Designing a minibinder for a YceI-like protein

The target is a lipid/polyisoprenoid-binding YceI-like domain-containing protein from Alteromonadaceae, and the sequence used may represent just one domain.

Target sequence: MKKTNLIGLFSAALFTLPAFAAWQVDNQQSRLSIVSVKNAAVTEVHHFQRLEGGLMDSGEFSLSIDLASISSGIEIRDTRMRELLFNVADFPRAVVSARVTPALYQSLKAGQSVATDIDFTINLHGQVGNMSAAVLVTALENGGLQVVTQQPLVLRASEFGLDAGIDALRDIAGLKNINTMVPVSFHLTLQPQ

The starting binder, 63 residues long: MKITYEKLREIVKIYAEYAYRGEYEKAIEKLKEKFPNEIIEELIEKYLPNEEFGEKLREILRR

A model of the two together, with the target as the first chain:
């Protein structure tokens, strides 16, 4: 399958992976959560409701996170994050790209796991960062894969131009501070196609 | 009415300078010096509580 025909239409942002990826992210059995700490002590966990992505036989992985799907359980907070923090009108998605060595998961029998570090790039708020996640990869009986963070990774909001948005969130909510170091955890279920 | 992301952040900053001390009438007065009522009303409707607090701010704005 040639990625250029699906990804190369106009801009790099139109498609995450072609429909022919060997595995696709199962949004209903996946979760990506972020942790927000305000006033130095109050901890809240949010998640994104729409994840799209897949893994090619070549080991190429892409994950697109719909930033407008952020969910705190409080509608006004979600509205503020969409519009004041992420500015989803201009930056609707965060896009993760990684290349995984196929031997990593091809050697796993169903039920077996391997711990590894996955290096990836993330394009968030128009800024590209390089990060790494310590994960456990498990082969499922149906030929699927599950990928779970072994420890949270920490995203620094300032590297993505998000400090001004965090300041706006702090200000509108009447808070003293919001921590700009954001722990992230996830479990992703990848279904065979 | 549409506002730029930069103007939205400025409006929030001006509002917060006075709201932090509970000075909501002053916050609205300062905003009216720089922005049309229509834009200030949009901030209240979208980003501030729609309960008693938001209603009070809308009342002040309409004075």
């Amino acid at each position: 399958m040639k990625k250029t025909n699906l990804i190369g239409l106009f801009s790099a942002a139109l498609f995450t992976l072609p429909a022919f990826a060997a595995w696709q992210v199962d949004n209903q059995q996946s979760r990506l959560s972020i942790v927000s700490v305000k006033n130095a002590a109050v901890t809240e966990v949010h998640h994104f409701q729409r994840l799209e992505g897949g893994l090619m036989d070549s080991g190429e992985f892409s994950l697109s996170i719909d930033l407008a799907s952020i969910s705190s359980g409080i509608e006004i907070r979600d509205t503020r994050m969409r519009e004041l923090l992420f500015n989803v009108a201009d930056f609707p998605r965060a896009v993760v790209s990684a290349r995984v060595t196929p031997a990593l998961y091809q050697s796993l029998k169903a039920g077996q796991s391997v711990a590894t570090d996955i290096d990836f790039t993330i394009n968030l708020h128009g800024q590209v960062g390089n990060m790494s996640a310590a994960v456990l990869v498990t082969a499922l009986e149906n030929g699927g894969l599950q990928v779970v963070t072994q420890q949270p990774l920490v995203l620094r909001a300032s590297e993505f131009g998000l400090d001004a948005g965090i300041d706006a969130l702090r200000d509108i909510a009447g808070l003293k501070n919001i921590n700009t170091m954001v722990p992230v955890s996830f479990h992703l279920t990848l279904q065979p196609q | 009415m549409k506002i730029t992301y930069e103007k939205l952040r400025e409006i929030v900053k001006i509002y917060a300078e006075y709201a932090y001390r509970g000075e909501y009438e002053k916050a609205i007065e300062k905003l009216k010096e720089k922005f049309p009522n229509e834009i200030i009303e949009e901030l209240i409707e979208k980003y501030l509580p729609n309960e008693e607090f938001g209603e009070k701010l809308r009342e002040i704005l309409r004075r």

The site is mostly helical. It takes in the target's stretch from Ile76 to Leu85, the loop residue Asn87 and a second stretch from Ala164 to Ile172, and it mixes hydrophobic side chains with charged ones such as Arg80, Glu83 and Asp171. All structures and effects on binding described here come from computation, not experiment. Each variant is built on, and compared with, the best design up to that point, called the working design. Replacements are always in the binder.

1. What does Y5M/Y15F/A16K do to the binder's first helix? Tyr5 hydrogen-bonds to the backbone of target Leu84 and rests against Leu84 and Asn87, while Tyr15 contacts target Ile172 and Ala16 contacts target Asp171. Result: The variant scores far below the starting design, which stays in place. No reliable binding pose emerges. Methionine cannot reproduce the tyrosine's hydroxyl hydrogen bond, and lysine may crowd the space of an alanine, but the effects cannot be separated.

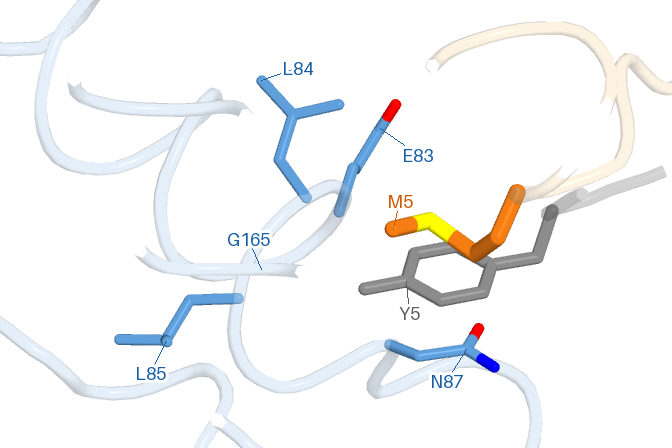
Y5M near target Glu83, Leu84 and Asn87, with the old side chain in gray, the new one in orange and target residues in blue. Here and below, any dashes link polar atoms that lie close in one sampled model; the discussion ignores those that don't recur across predictions.

2. How does Y47M fare in the third helix? Tyr47 hydrogen-bonds to target Glu83, makes a backbone hydrogen bond with Arg80, and lies against Glu83, Leu84 and Ile172. Result: It is predicted to bind better and becomes the working design. Met47 gives up the bond to Glu83, keeps the other contacts and also packs against Arg80. Binder Leu8 now reaches Glu83, and binder Val12 reaches Leu84. A slimmer, flexible side chain probably lets the surfaces settle together more closely.

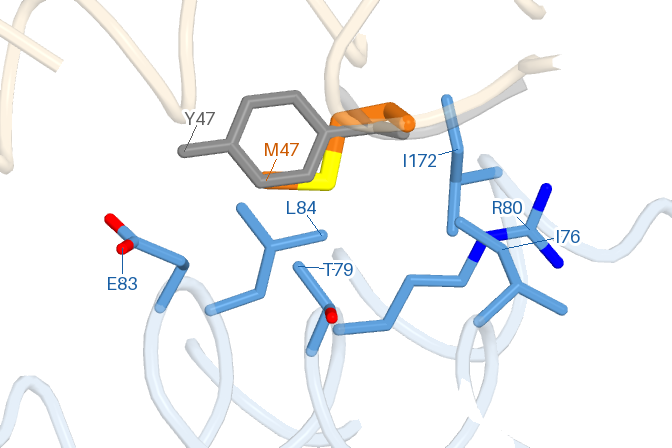
Y47M among target Arg80, Glu83, Leu84 and Ile172.

3. What about L48F, in the loop after that helix? Leu48 sits against target Ile172. Result: This replacement is predicted to be harmful, and Leu48 stays. Phenylalanine meets the same Ile172 and finds no new partner, so the contacts do not explain the drop.

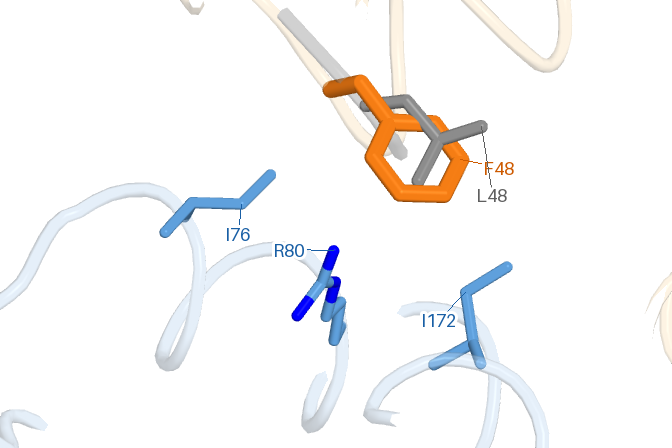
L48F with target Ile76, Arg80 and Ile172.

4. Does Y20R make a difference? Tyr20, in the first helix, has no lasting contact with the target. Result: The variant scores about level with the working design and is not adopted. Arg20 makes no consistent contact either, which suggests that the position lies outside the core of the interface.

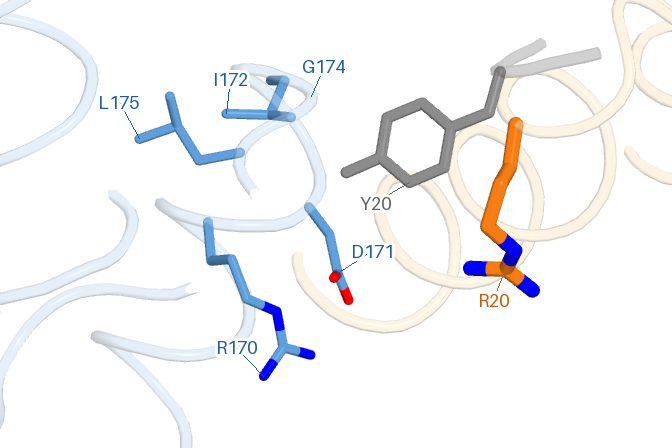
Y20R with target Arg170, Asp171 and Ile172.

5. What happens when Y5R/Y15D puts charges in the first helix? Tyr5 contacts target Asn87 and Leu84, hydrogen-bonding to the latter's backbone, and Tyr15 leans on target Ile172. Result: Predicted binding is much worse, and the pair is dropped. The complex cannot be modelled with confidence. Both rings are gone, and an aspartate is probably a poor neighbor for hydrophobic Ile172, though either replacement could be responsible.

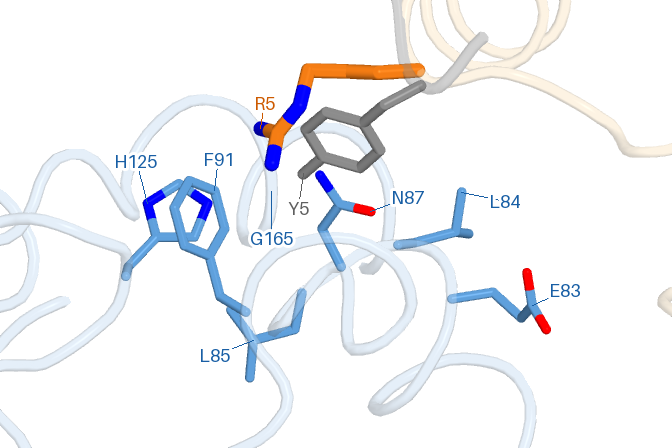
Y5R, overlaid on the earlier design's pose, near target Glu83, Leu84 and Asn87.

6. How does M1S/R9F compare? Met1, at the binder's tip, makes no regular target contact, while Arg9 in the first helix lies against target Ala164. Result: It scores far below the working design and is set aside, with no dependable pose to inspect. A rigid ring may be awkward beside Ala164. That suspicion rests only on position 9 being the one at the interface.

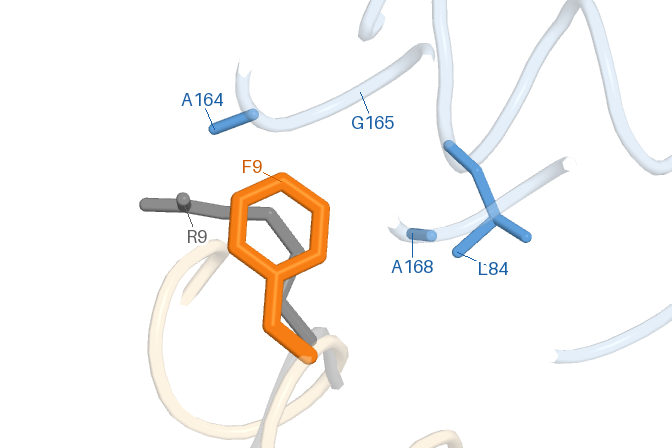
R9F with target Leu84, Ala164, Gly165 and Ala168.

7. What follows from L8I/E51N? Leu8, in the first helix, packs against target Glu83 and Leu84, and the loop residue Glu51 forms a salt bridge with target Arg80. Result: The pair is predicted to be very harmful and is not kept. Where the binder sits becomes uncertain. Isoleucine branches close to the backbone and may fit this helical position less well than leucine. Asparagine also removes the charge facing Arg80, and neither change is tested alone.

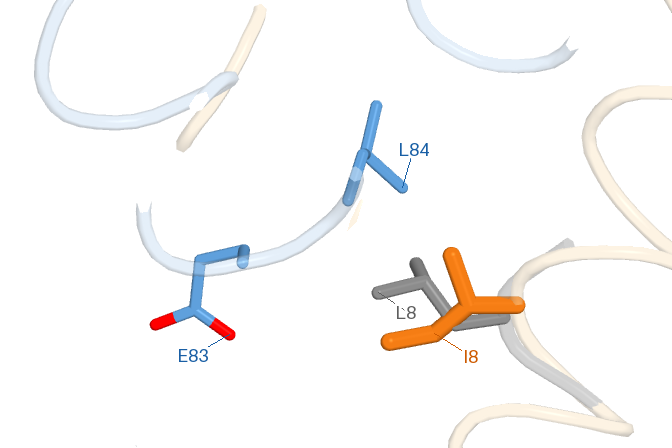
L8I, overlaid on the earlier design's pose, beside target Glu83 and Leu84.

8. What does R9L/Y20R/L48F do as a set? Arg9 contacts target Ala164, Tyr20 has no steady partner, and Leu48 contacts target Ile172. Result: The variant scores above the working design and takes its place. Leu9 grazes Leu84, Ala164 and Ala168, Arg20 just brushes Asp171, and Phe48 stays on Ile172. Alone, Y20R is predicted to be harmless and L48F harmful, so a plausible explanation is that leucine suits the nonpolar patch near position 9. R9L is never tested alone, however, and the gain may depend on the combination.

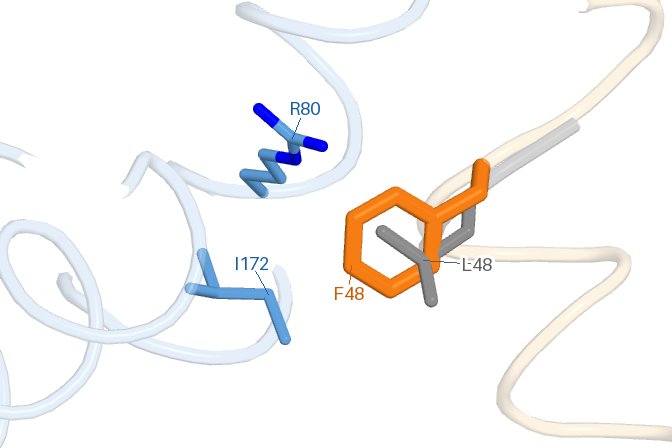
L48F with target Arg80 and Ile172.

9. What comes of L43F/E51L? Leu43, in the third helix, makes no steady target contact. Neither does Glu51, whose salt bridge is absent from the current working design. Result: This variant is predicted to bind better, and both replacements carry forward. Phe43 reaches target Ile172, and Leu51 lightly touches target Ile76. Added hydrophobic contact is the likely reason, although the share of each replacement is unknown.

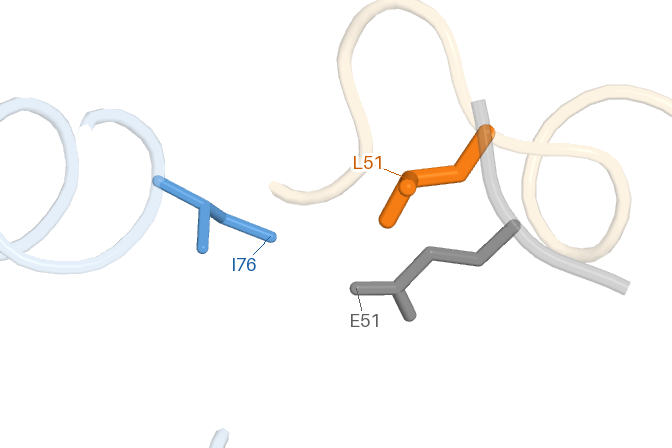
E51L beside target Ile76.

10. How does the binder respond to K2R/A16G/F53E? Ala16 rests on target Asp171, whereas Lys2 near the N-terminus and Phe53 in the fourth helix have no regular target partners. Result: The set is predicted to be harmless but no help, so the working design stands. Arg2 and Glu53 stay clear of the target, and Gly16 only skims Asp171. Binder Leu8 and Lys46 stop packing against Glu83. These contacts, like that of the alanine's methyl group, seem to have some slack.

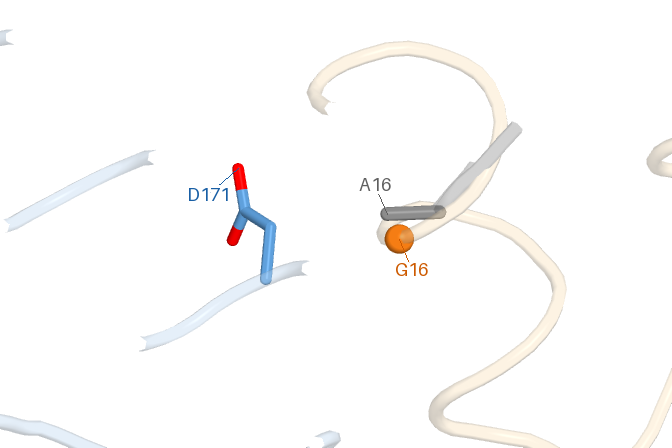
A16G beside target Asp171.

11. And K2R/E6K/A16G? Here Glu6, a first-helix residue with no steady target contact, changes along with Lys2, also without one, and Ala16, the neighbor of target Asp171. Result: Predicted binding is essentially unchanged, and nothing is carried forward. Arg2 and Lys6 find no partner, and Gly16 again makes only faint contact. Binder Val12 gains contact with Asp171, while Leu8 and Lys46 lose their packing on Glu83. The charge reversal is probably tolerated because it lies off the contact surface.

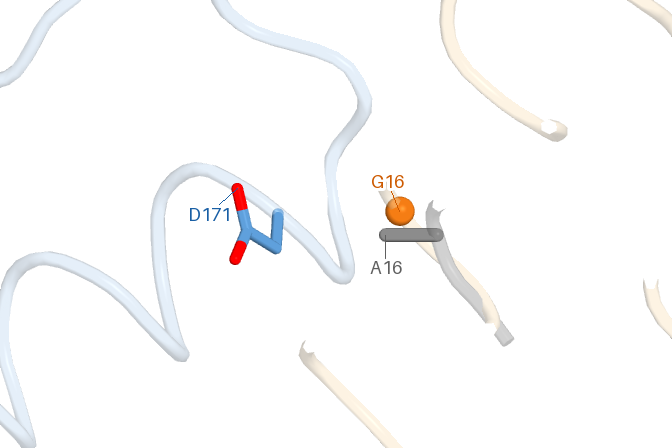
A16G with target Asp171.

12. What is the effect of Y5R/L9F/K46E? Tyr5 bonds to the backbone of target Leu84 and packs against Leu84 and Asn87. Leu9 grazes target Leu84, Ala164 and Ala168, and Lys46 in the third helix lies along target Glu83 in a salt bridge. Result: The variant scores far below the working design and is discarded. Arg5 hydrogen-bonds to the backbones of Glu83 and Leu84 and touches Asn87, but no longer packs on Leu84. Phe9 presses against Leu84, Ala164, Gly165 and Ala168, and Glu46 puts a negative charge next to Glu83. Binder Leu8, Val12 and Met47 lose their packing on Glu83, Leu84 and Arg80, respectively. Charge repulsion and a displaced first helix may together outweigh the new contacts.

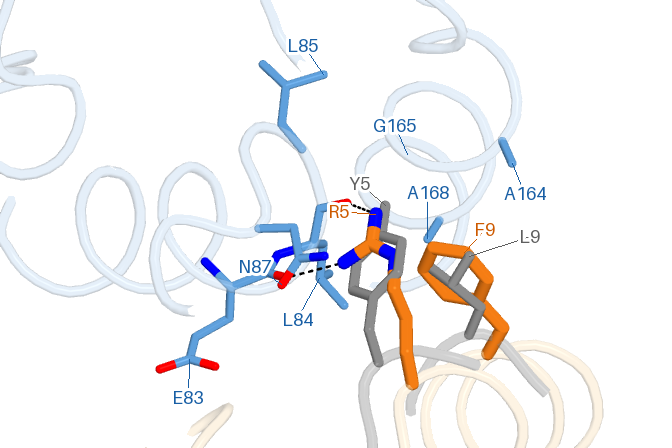
Y5R and L9F with target Glu83, Leu84, Asn87, Ala164, Gly165 and Ala168.

13. What does V12I change in the middle of the first helix? Val12 sits among target Leu84, Ala168 and Ile172. Result: It scores about the same as the working design, and Val12 remains. Isoleucine keeps the same partners, but binder Leu8 and Lys46 lose their packing on Glu83, as does Met47 on Arg80. The extra carbon seems to be accommodated by a small shift, without net benefit.

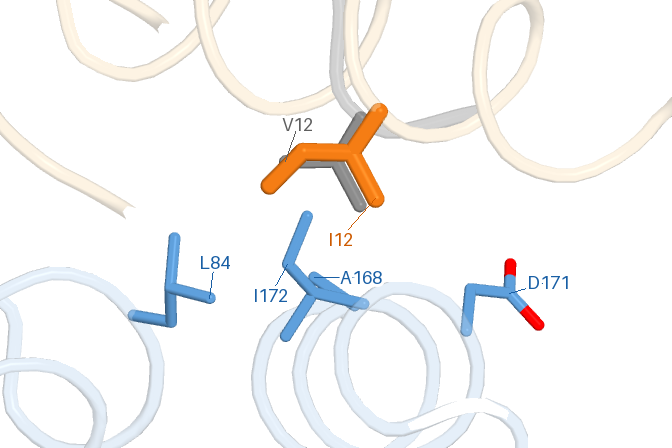
V12I among target Leu84, Ala168, Asp171 and Ile172.

14. Where does Y5Q/V12P/Y15T lead? Tyr5 engages target Leu84 and Asn87, Val12 contacts target Leu84, Ala168 and Ile172, and Tyr15 also contacts Ile172. Result: It is predicted to bind far worse and is not adopted. No trustworthy arrangement of the complex is found. Proline tends to break a helix, and smaller polar residues replace both rings, so any of these changes could contribute.

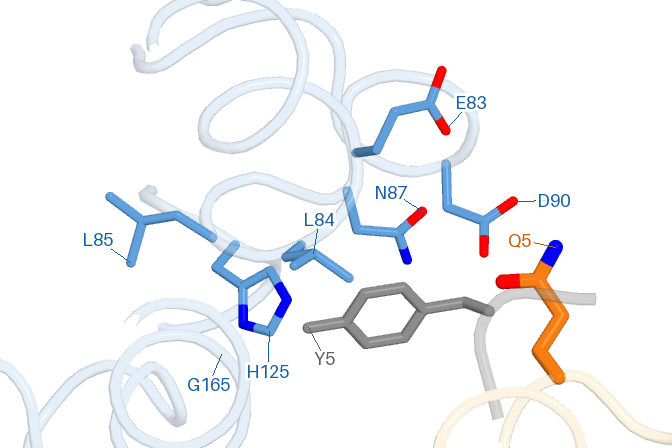
Y5Q, overlaid on the earlier design's pose, near target Glu83, Leu84 and Asn87.

15. How does Y5N/A16K/M47W turn out? Tyr5 lies on target Leu84 and Asn87, and Ala16 on target Asp171. Met47 packs against target Arg80, Glu83, Leu84 and Ile172, with a backbone hydrogen bond to Arg80. Result: The set is predicted to be severely harmful, leaving the working design unchanged. The binder's placement is again unresolved. Asparagine may be too short to stand in for Tyr5, and lysine or tryptophan too large for their spaces. Bulk at position 47 would fit with methionine scoring above tyrosine there, but the cause is not isolated.

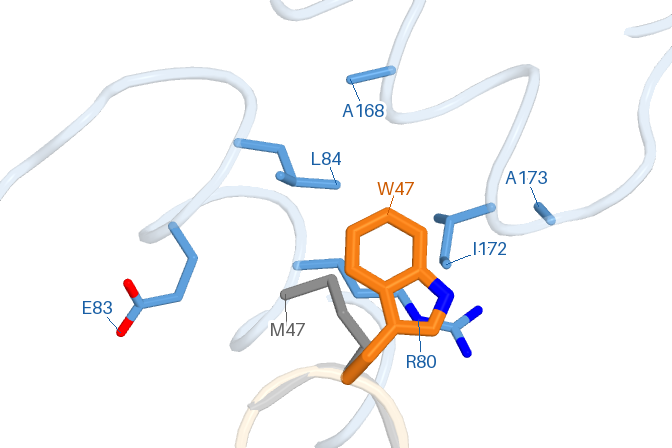
M47W, overlaid on the earlier design's pose, among target Arg80, Glu83, Leu84 and Ile172.

The best design overall is variant 9, which carries R9L/Y20R/L43F/Y47M/L48F/E51L. It is predicted to bind far better than the starting design, and its interface is modelled with confidence.

Final sequence: MKITYEKLLEIVKIYAEYARRGEYEKAIEKLKEKFPNEIIEEFIEKMFPNLEFGEKLREILRR

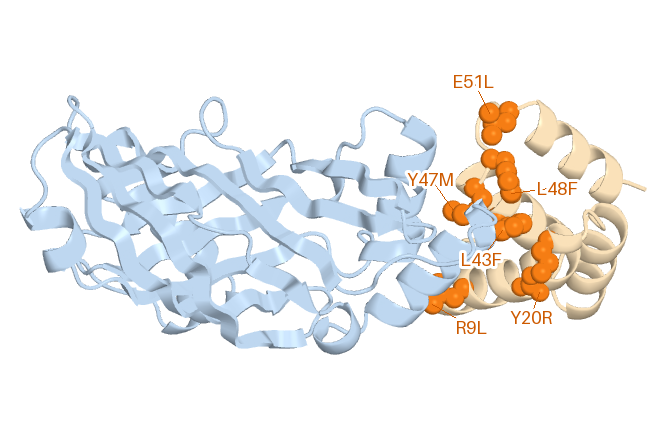
The final complex, with the target in pale blue, the binder in pale orange and side chains that differ from the start as orange spheres.

What does this target want from a binder? The predictions favor hydrophobic cover for its Leu84 and Ile172. Binder Tyr5, Leu8, Val12 and Met47 surround Leu84, while Val12, Tyr15, Phe43, Met47 and Phe48 gather around Ile172. Flexible methionine at position 47 has the clearest support, and valine or isoleucine serves at 12. Leucine at 9 and 51 and phenylalanine at 43 and 48 are favored only as parts of combinations, with Phe48 scoring below leucine when introduced alone. On the polar side, the predictions favor keeping Tyr5 for its hydrogen bond to the Leu84 backbone, Lys46 opposite Glu83, and a small residue at 16 beside Asp171.

They argue against replacing Tyr5 or Tyr15, and against isoleucine at 8, phenylalanine at 9, proline at 12, lysine at 16, glutamate at 46 and tryptophan at 47. Each of these appears only alongside other replacements, so the warnings apply most firmly to the combinations tried. The changes at positions 2, 6, 20 and 53, outside the core of the interface, appear to matter little to predicted binding.